# Interface variants of a minibinder against a DUF3427 domain-containing protein

The target is a DUF3427 domain-containing protein from Phascolarctobacterium.

Target sequence: FYHGFKLYGSYTRKDVCRILNWAKDESAVVYGYRVKYSTCPIFVTYKKDENISESTKYDDRFASPTIFNWQTRSRVNIDSPEVVAIEQPETLKLLFIKKSDAEGSEFYFMGEMLHKQSIGTTITGNKGEKLSIVQMFYEMKTPVEAKIYDYFEG

Starting binder sequence: MEELRRLLRRARRVSDGEFPEVARQFRAAWREAERRGEVTPEVMNILAQFMVDDVAYEWRQARRRAAQ

Modelled complex:
Amino acid sequence: FYHGFKLYGSYTRKDVCRILNWAKDESAVVYGYRVKYSTCPIFVTYKKDENISESTKYDDRFASPTIFNWQTRSRVNIDSPEVVAIEQPETLKLLFIKKSDAEGSEFYFMGEMLHKQSIGTTITGNKGEKLSIVQMFYEMKTPVEAKIYDYFEG
Amino acid sequence: MEELRRLLRRARRVSDGEFPEVARQFRAAWREAERRGEVTPEVMNILAQFMVDDVAYEWRQARRRAAQ
Repeated sequence: FYHGFKLYGSYTRKDVCRILNWAKDESAVVYGYRVKYSTCPIFVTYKKDENISESTKYDDRFASPTIFNWQTRSRVNIDSPEVVAIEQPETLKLLFIKKSDAEGSEFYFMGEMLHKQSIGTTITGNKGEKLSIVQMFYEMKTPVEAKIYDYFEG
Repeated sequence: MEELRRLLRRARRVSDGEFPEVARQFRAAWREAERRGEVTPEVMNILAQFMVDDVAYEWRQARRRAAQ
């Protein structure tokens, strides 16, 4: 178990908030992550739609079983309080992934992540506007097991 | 950009004794590219691959310490 979660166990957003002892209204994690109480659960849907835009080239995905690439919500920059909080070594980063939305509401717990680097950049919004984002690189504290890695990459 | 690719290739060829210096050079080139705002998908991929190599190096060092 890692912080009350079983590695590769399945959890809903509500399950995660309950296990973290967050207030019930905190279970509505709006943008796929929330930083609170020195803890940051991150929820990712790994499979993307076939209509991929240029902005999705920075998508959340593994570079290997040991490195996970992840980007913040839009309108966030390197100085944003949530970014500063996520970057703190004491902030626990917990990764939850499902392969596609067709798999329902549960995510596999992939383990704790260690922050390696943040890069402030921009993406193009739907109306052509420049939107700030922060691209982050994480080391998986426990490298993803080969069968699990192949499941998400396959 | 070409410098980052060259340093990544070099990091993969050098001994563990040489890796820290090549990694220092890579990080310096990375900071310069970031300062210039040259954040492209290709640069991001190069950084990710370097981090894979850096983590592998750290694991090898940890195993050596545990064997002593």

All structures and outcomes described here are computed predictions, untested by experiment.

## The face against target I119 and F137

Design 1 combines three binder edits, W30→M, M44→L and M51→V. In the starting design, the first reference, W30 rests on target I119, M44 on target Y58, I119, T121, Q135 and F137, and M51 on target I67, Q117 and F137. Together the edits are predicted to enhance affinity, and this design becomes the reference on which further edits are made.

Each new side chain touches less: M30 grazes target I119, L44 meets target Q135, and V51 keeps target I67 and F137. Binder P41 trades target Y58 for target S55, and binder V52 leaves target A63 and S64. However, binder E34 gains a hydrogen bond to the backbone of target G120, and binder V39 a backbone hydrogen bond to target T121. The shorter side chains may let the binder settle against this strand, though no single edit can be credited.

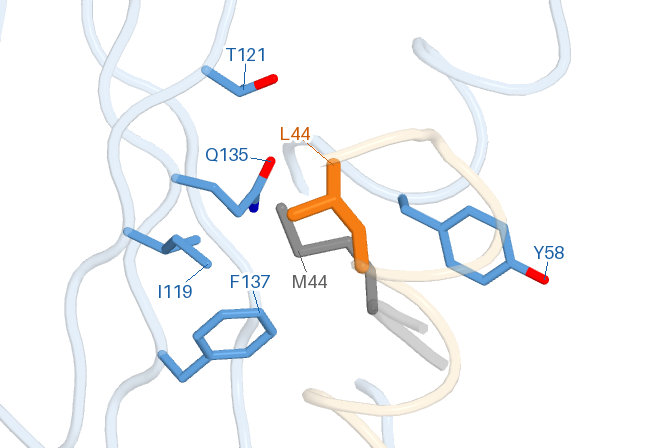
Binder edit M44→L, with the old side chain in gray, the new one in orange, and target Y58, I119, T121, Q135 and F137 in blue. Here and below, any dashes link polar atoms that lie close in one sampled model; the description keeps to bonds found in a majority of the models.

Design 2 makes M30→Y in binder helix 2, where methionine only brushes target I119. The variant is predicted to perform far worse than the reference, and no reliable binding arrangement emerges. A rigid ring may fit less easily than flexible methionine, but the starting design accommodates tryptophan here, so size alone is not the explanation.

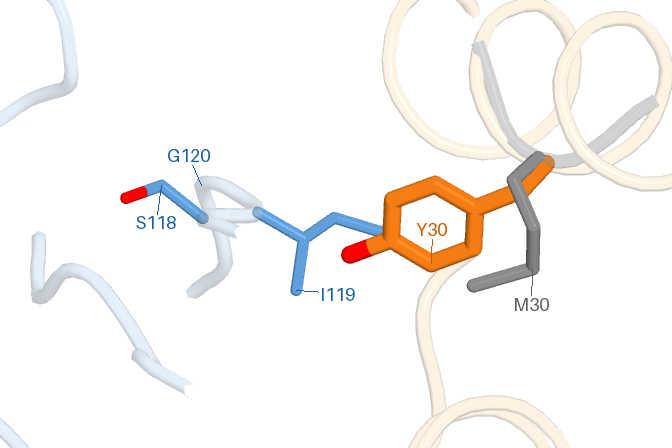
M30→Y laid onto the reference pose, near target S118, I119 and G120.

Design 3 pairs E34→L with V52→Y. Binder E34 lies against target I119 and G120 and hydrogen-bonds to the latter's backbone, while binder V52 touches target I67. When the pair is modeled, the complex is strongly destabilized, leaving the binder's position uncertain. Leucine cannot make the hydrogen bond and tyrosine needs much more room than valine, so either edit could be responsible.

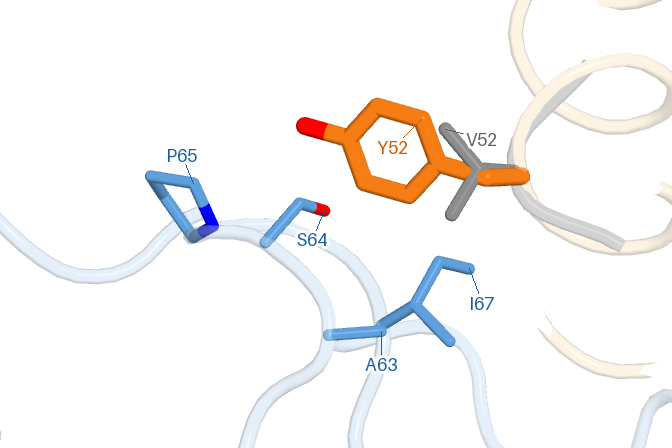
V52→Y superimposed on the reference pose, with target A63, S64, P65 and I67.

Design 4 introduces E34→S, V39→M and L47→F. Binder E34 bonds to target G120, the binder's loop residue V39 sits on target I119 and T121, and binder L47 covers target Q117, I119 and F137. Compared with the reference, these edits are predicted to reduce affinity sharply. No dependable pose is available to explain the loss. Serine may be too short to reach the target backbone, and the two larger side chains may crowd the strand.

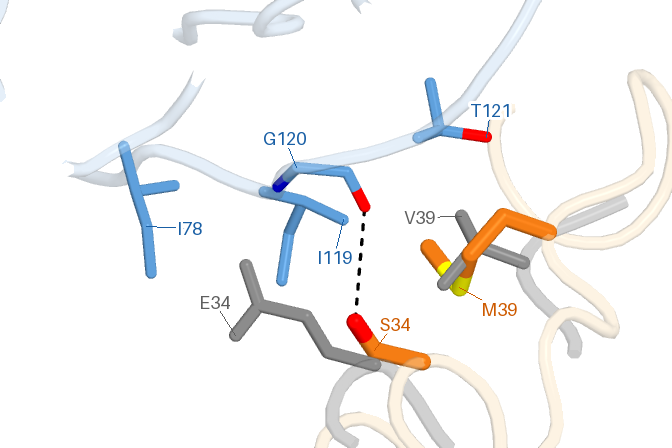
V39→M and E34→S, shown with target I78, I119, G120 and T121.

## Helix 3 and the surface from target Y58 to E139

Design 5 makes W59→R in binder helix 3, where tryptophan donates a hydrogen bond to target E139. The variant is predicted to perform better and becomes the reference. R59 forms a salt bridge with the same glutamate, while binder L44 gains target Y58 and binder P41 loses target S55. A flexible, positively charged side chain probably suits this acidic site better than a neutral indole.

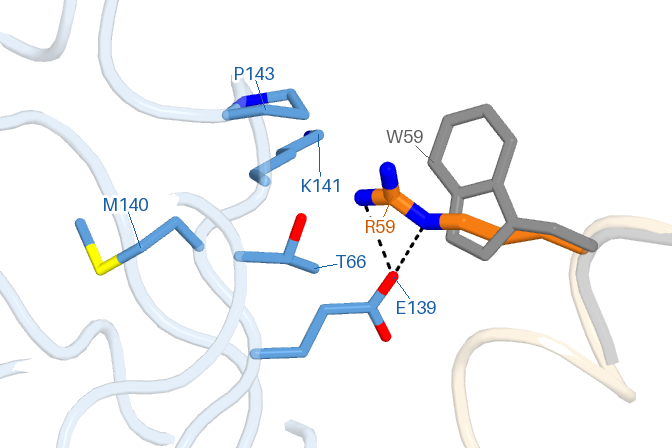
W59→R, shown with target T66, E139, M140, K141 and P143.

Design 6 combines E34→N, P41→G and L47→D. Binder E34 touches target I119 and bonds to target G120, P41 skims target E54 and Y58, and L47 lies on target Q117, I119 and F137. The modeled complex is greatly destabilized, with no well-defined docking. Burying aspartate against isoleucine and phenylalanine would be costly. Glycine may also loosen helix 3, and asparagine has less reach than glutamate, but these effects cannot be separated.

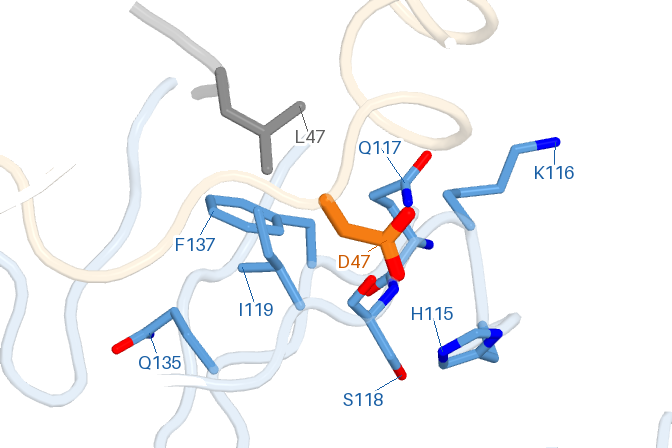
L47→D laid onto the reference pose, among target residues including Q117, I119, Q135 and F137.

Design 7 makes V55→T, replacing a binder valine that contacts target I67, K116 and E139. The edit is predicted to preserve affinity, and the reference is unchanged. T55 keeps the same partners, binder V52 regains target A63 and S64, and binder R59 adds a hydrogen bond to the backbone of target M140. Threonine has nearly the shape of valine, and these partly polar surroundings probably tolerate its hydroxyl.

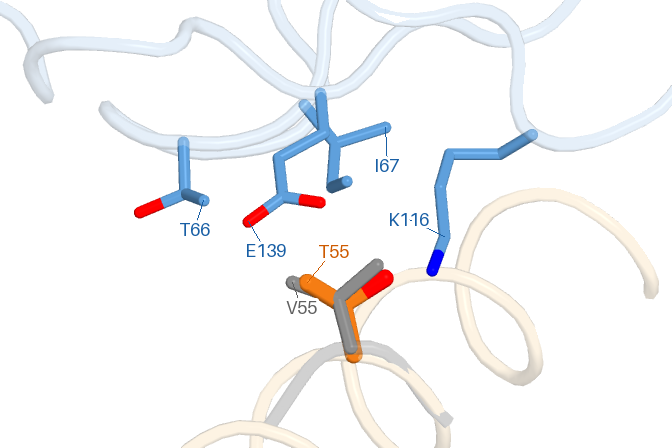
V55→T beside target T66, I67, K116 and E139.

Design 8 carries L47→M, V52→I and R59→Q. Binder L47 contacts target Q117, I119 and F137, V52 contacts target I67, and R59 pairs with target E139. Predicted performance is on par with the reference, and the edits are not kept. M47 retains target I119 and F137, I52 adds target A63, and Q59 hardly reaches target E139. Binder M30, R31 and E34 gain contacts with target Q117, the S118 backbone and G120, respectively. These gains may offset the lost salt bridge.

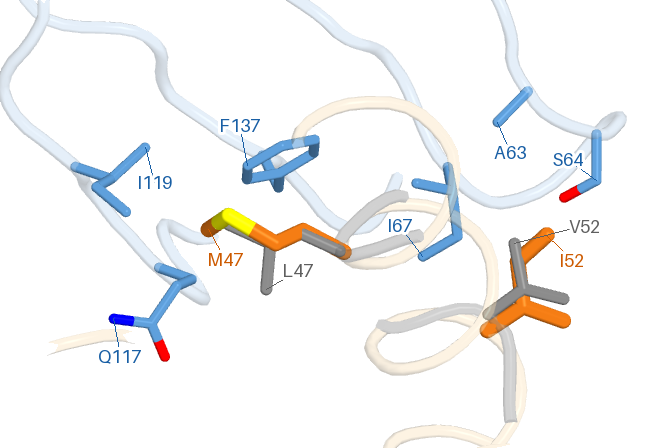
L47→M and V52→I, shown with target A63, S64, I67, Q117, I119 and F137.

Design 9 makes A48→W, where the binder's methyl group sits against target F137. In the model, the complex is severely destabilized. W48 lies against target R61 and A63 instead of F137. This suggests that the space where helix 3 meets the phenylalanine is too tight for an indole, and that contacts made elsewhere do not compensate.

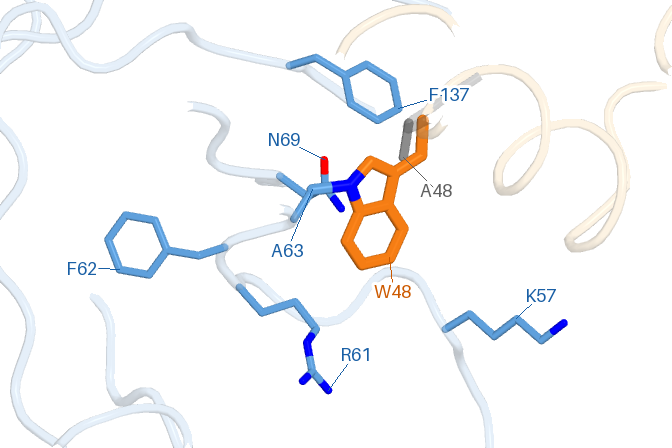
A48→W among target K57, R61, F62, A63, N69 and F137.

Design 10 makes R59→P at the binder residue that pairs with target E139. Relative to the reference, a large drop in affinity is predicted. P59 has no consistent contact with the target, and binder L44 loses target Y58. Proline removes the charge and also lacks the backbone NH used in helical hydrogen bonding, so it probably distorts helix 3.

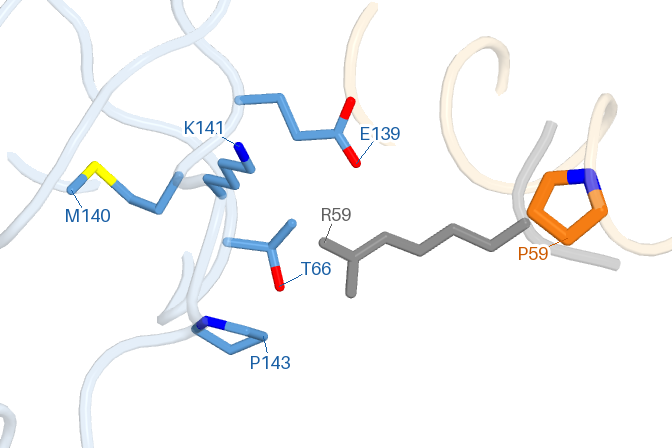
R59→P, shown with target T66, E139, M140, K141 and P143.

## The hydrophobic patch around target I67 and F137

Design 11 combines E34→M, L47→W and A48→Y. Binder E34 bonds to the backbone of target G120, L47 spans target Q117, I119 and F137, and A48 abuts target F137. The variant is predicted to fare far worse than the reference and cannot be placed reliably on the target. Adjacent aromatic side chains may overfill the patch, and methionine cannot replace the glutamate's hydrogen bond.

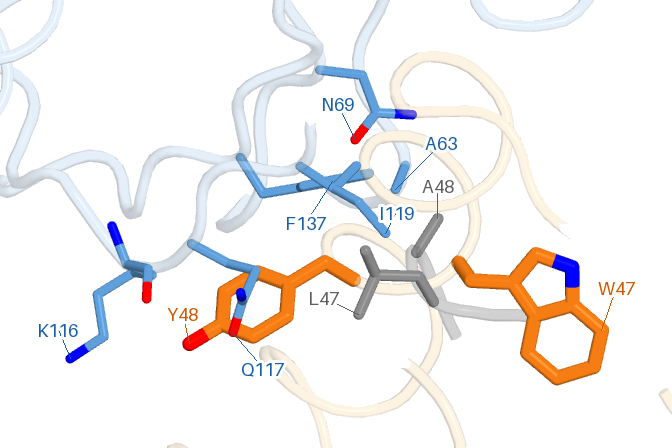
A48→Y and L47→W superimposed on the reference pose, with target A63, N69, K116, Q117, I119 and F137.

Design 12 pairs L47→M with V51→L. Binder L47 rests on target Q117, I119 and F137, and V51, one helical turn along, on target I67 and F137. When these edits are modeled, the complex is stabilized, and this design becomes the reference. M47 keeps the leucine's partners, while L51 also reaches target K116, which binder V55 no longer touches. Binder L44 gains target I119 and F137, and binder V52 gains target S64. The slightly longer side chains seem to seat the helix more snugly, although this comparison does not isolate either edit.

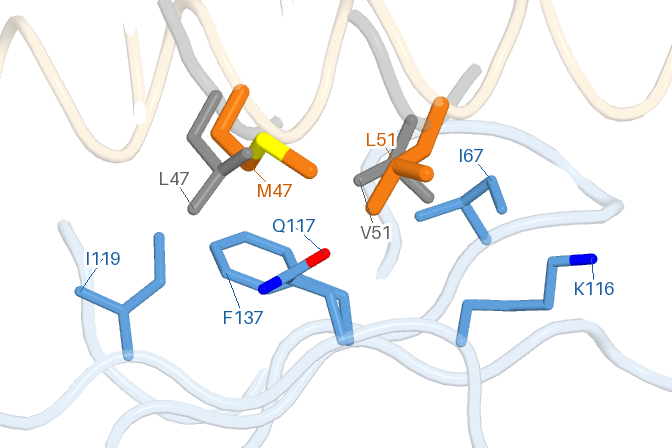
V51→L and L47→M beside target I67, K116, Q117, I119 and F137.

Design 13 makes E34→L and V52→W. Binder E34 touches target I119 and bonds to target G120, while binder V52 fits against target A63, S64 and I67. The pair is predicted to reduce affinity greatly, and no trustworthy pose results. As in design 3, loss of the hydrogen bond coincides with a large ring at binder position 52, so the cause remains ambiguous.

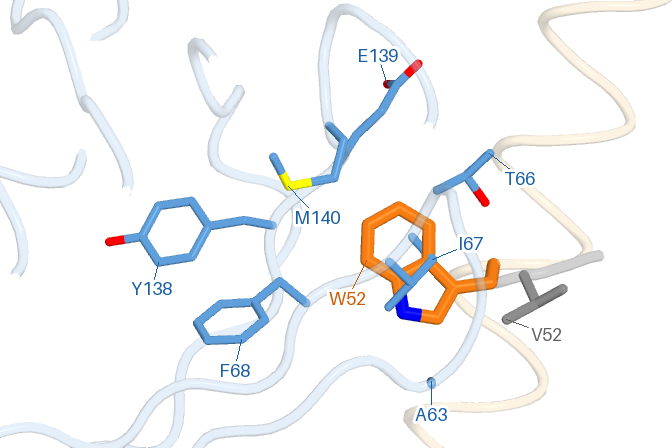
V52→W laid onto the reference pose, near target residues including A63, T66, I67 and E139.

## The charged edge and neighboring strands

Design 14 makes E58→Q. Binder E58 forms a salt bridge with target K116 but also lies near the like charge of target E139. The variant is predicted to perform on par with the reference and is not carried forward. Q58 makes no persistent target contact. Neutralizing the side chain removes both an attraction and a repulsion, which may roughly cancel.

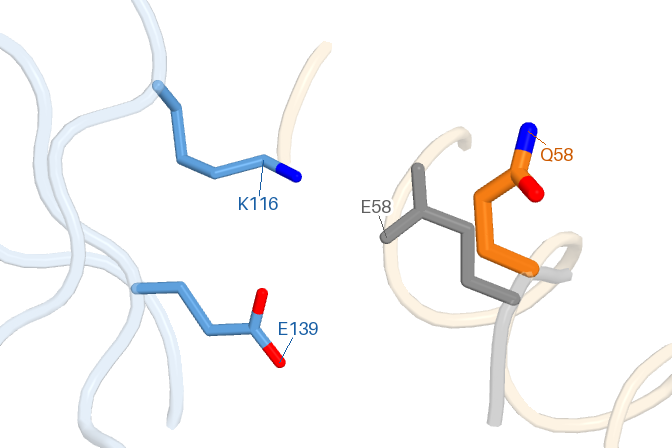
E58→Q, shown with target K116 and E139.

Design 15 makes M47→V, where the binder methionine covers target Q117, I119 and F137. The stability of the modeled complex is essentially unaffected, and the reference keeps methionine. V47 holds target I119 and F137, and binder M30 picks up target Q117. Binder L44, L51 and V55 lose target I119, K116 and I67, respectively. Nonpolar contact at position 47 appears to matter more than side-chain length.

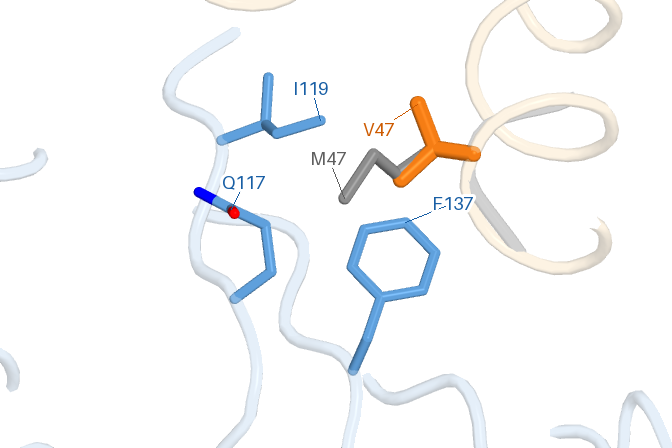
M47→V beside target Q117, I119 and F137.

Design 16 applies R59→P to the present reference, in which binder R59 pairs with target E139, hydrogen-bonds to the backbone of target M140 and leans on target P143. Predicted affinity falls steeply. P59 maintains none of these interactions, and, as in design 10, strain in the helix probably adds to their loss.

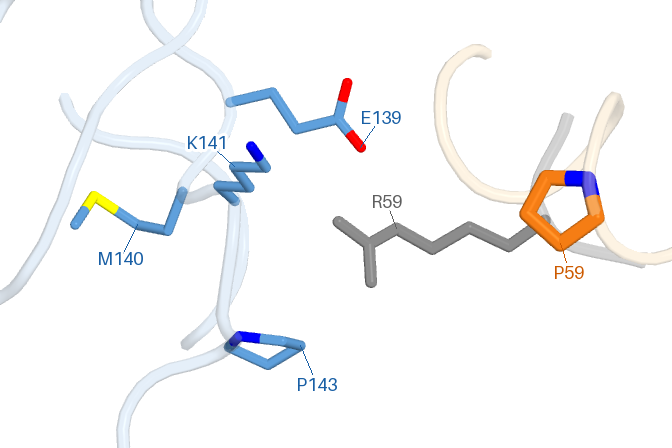
R59→P, shown with target E139, M140, K141 and P143.

Design 17 combines L44→F, L51→K and V52→A. Binder L44 contacts target I119, Q135 and F137, L51 contacts target I67, K116 and F137, and V52 contacts target A63, S64 and I67. The variant is predicted to perform far worse than the reference, with its placement unresolved. Lysine would bring a charge onto a nonpolar patch beside target K116, phenylalanine may crowd its site, and alanine may leave a gap. Any of these could contribute.

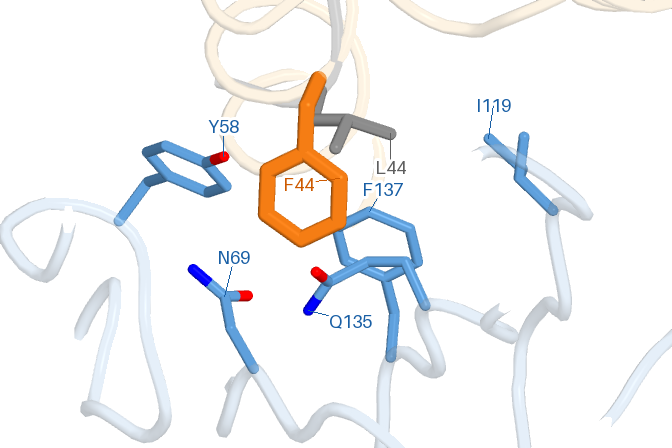
L44→F superimposed on the reference pose, with target Y58, N69, I119, Q135 and F137.

## The interface as a whole

Design 12 ranks best overall, with a confidently modeled interface, and is predicted to bind far better than the starting design. It differs from the start by W30→M, M44→L, L47→M, M51→L (by way of valine) and W59→R.

Final binder sequence: MEELRRLLRRARRVSDGEFPEVARQFRAAMREAERRGEVTPEVLNIMAQFLVDDVAYERRQARRRAAQ

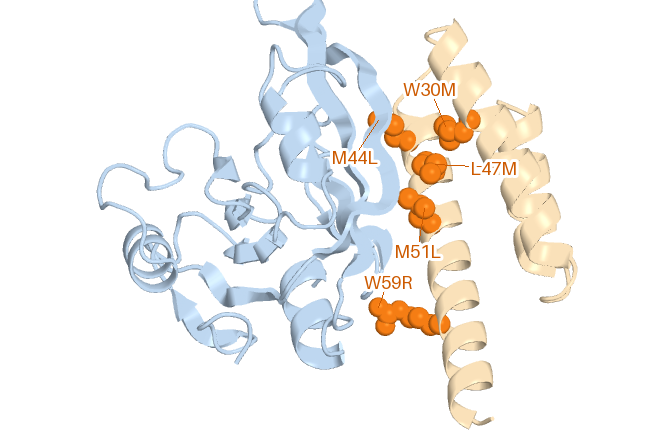
The final complex, with the target in pale blue, the binder in pale orange, and side chains that differ from the start as orange spheres.

The predictions favor a helix that lays moderately sized nonpolar side chains across target I67, I119 and F137. On the binder, this means leucine at 44 and 51, methionine or a similar nonaromatic hydrophobic residue at 47, a small alanine at 48 and a compact valine at 52. Position 55 accepts valine or threonine.

Polar contacts flank this patch. On one side, binder E34 and V39 hydrogen-bond to target G120 and T121, with binder M30 on target I119. Every design replacing E34 is predicted to be much weaker, although none changes it alone. On the other side, arginine is favored at binder position 59, opposite target E139, while the charge at binder position 58 appears dispensable.

The predictions most directly disfavor tyrosine at binder position 30, tryptophan at 48 and proline at 59. On the weaker evidence of combined edits, they also argue against aromatic rings at 44, 47 and 52, and against charges at 47 and 51.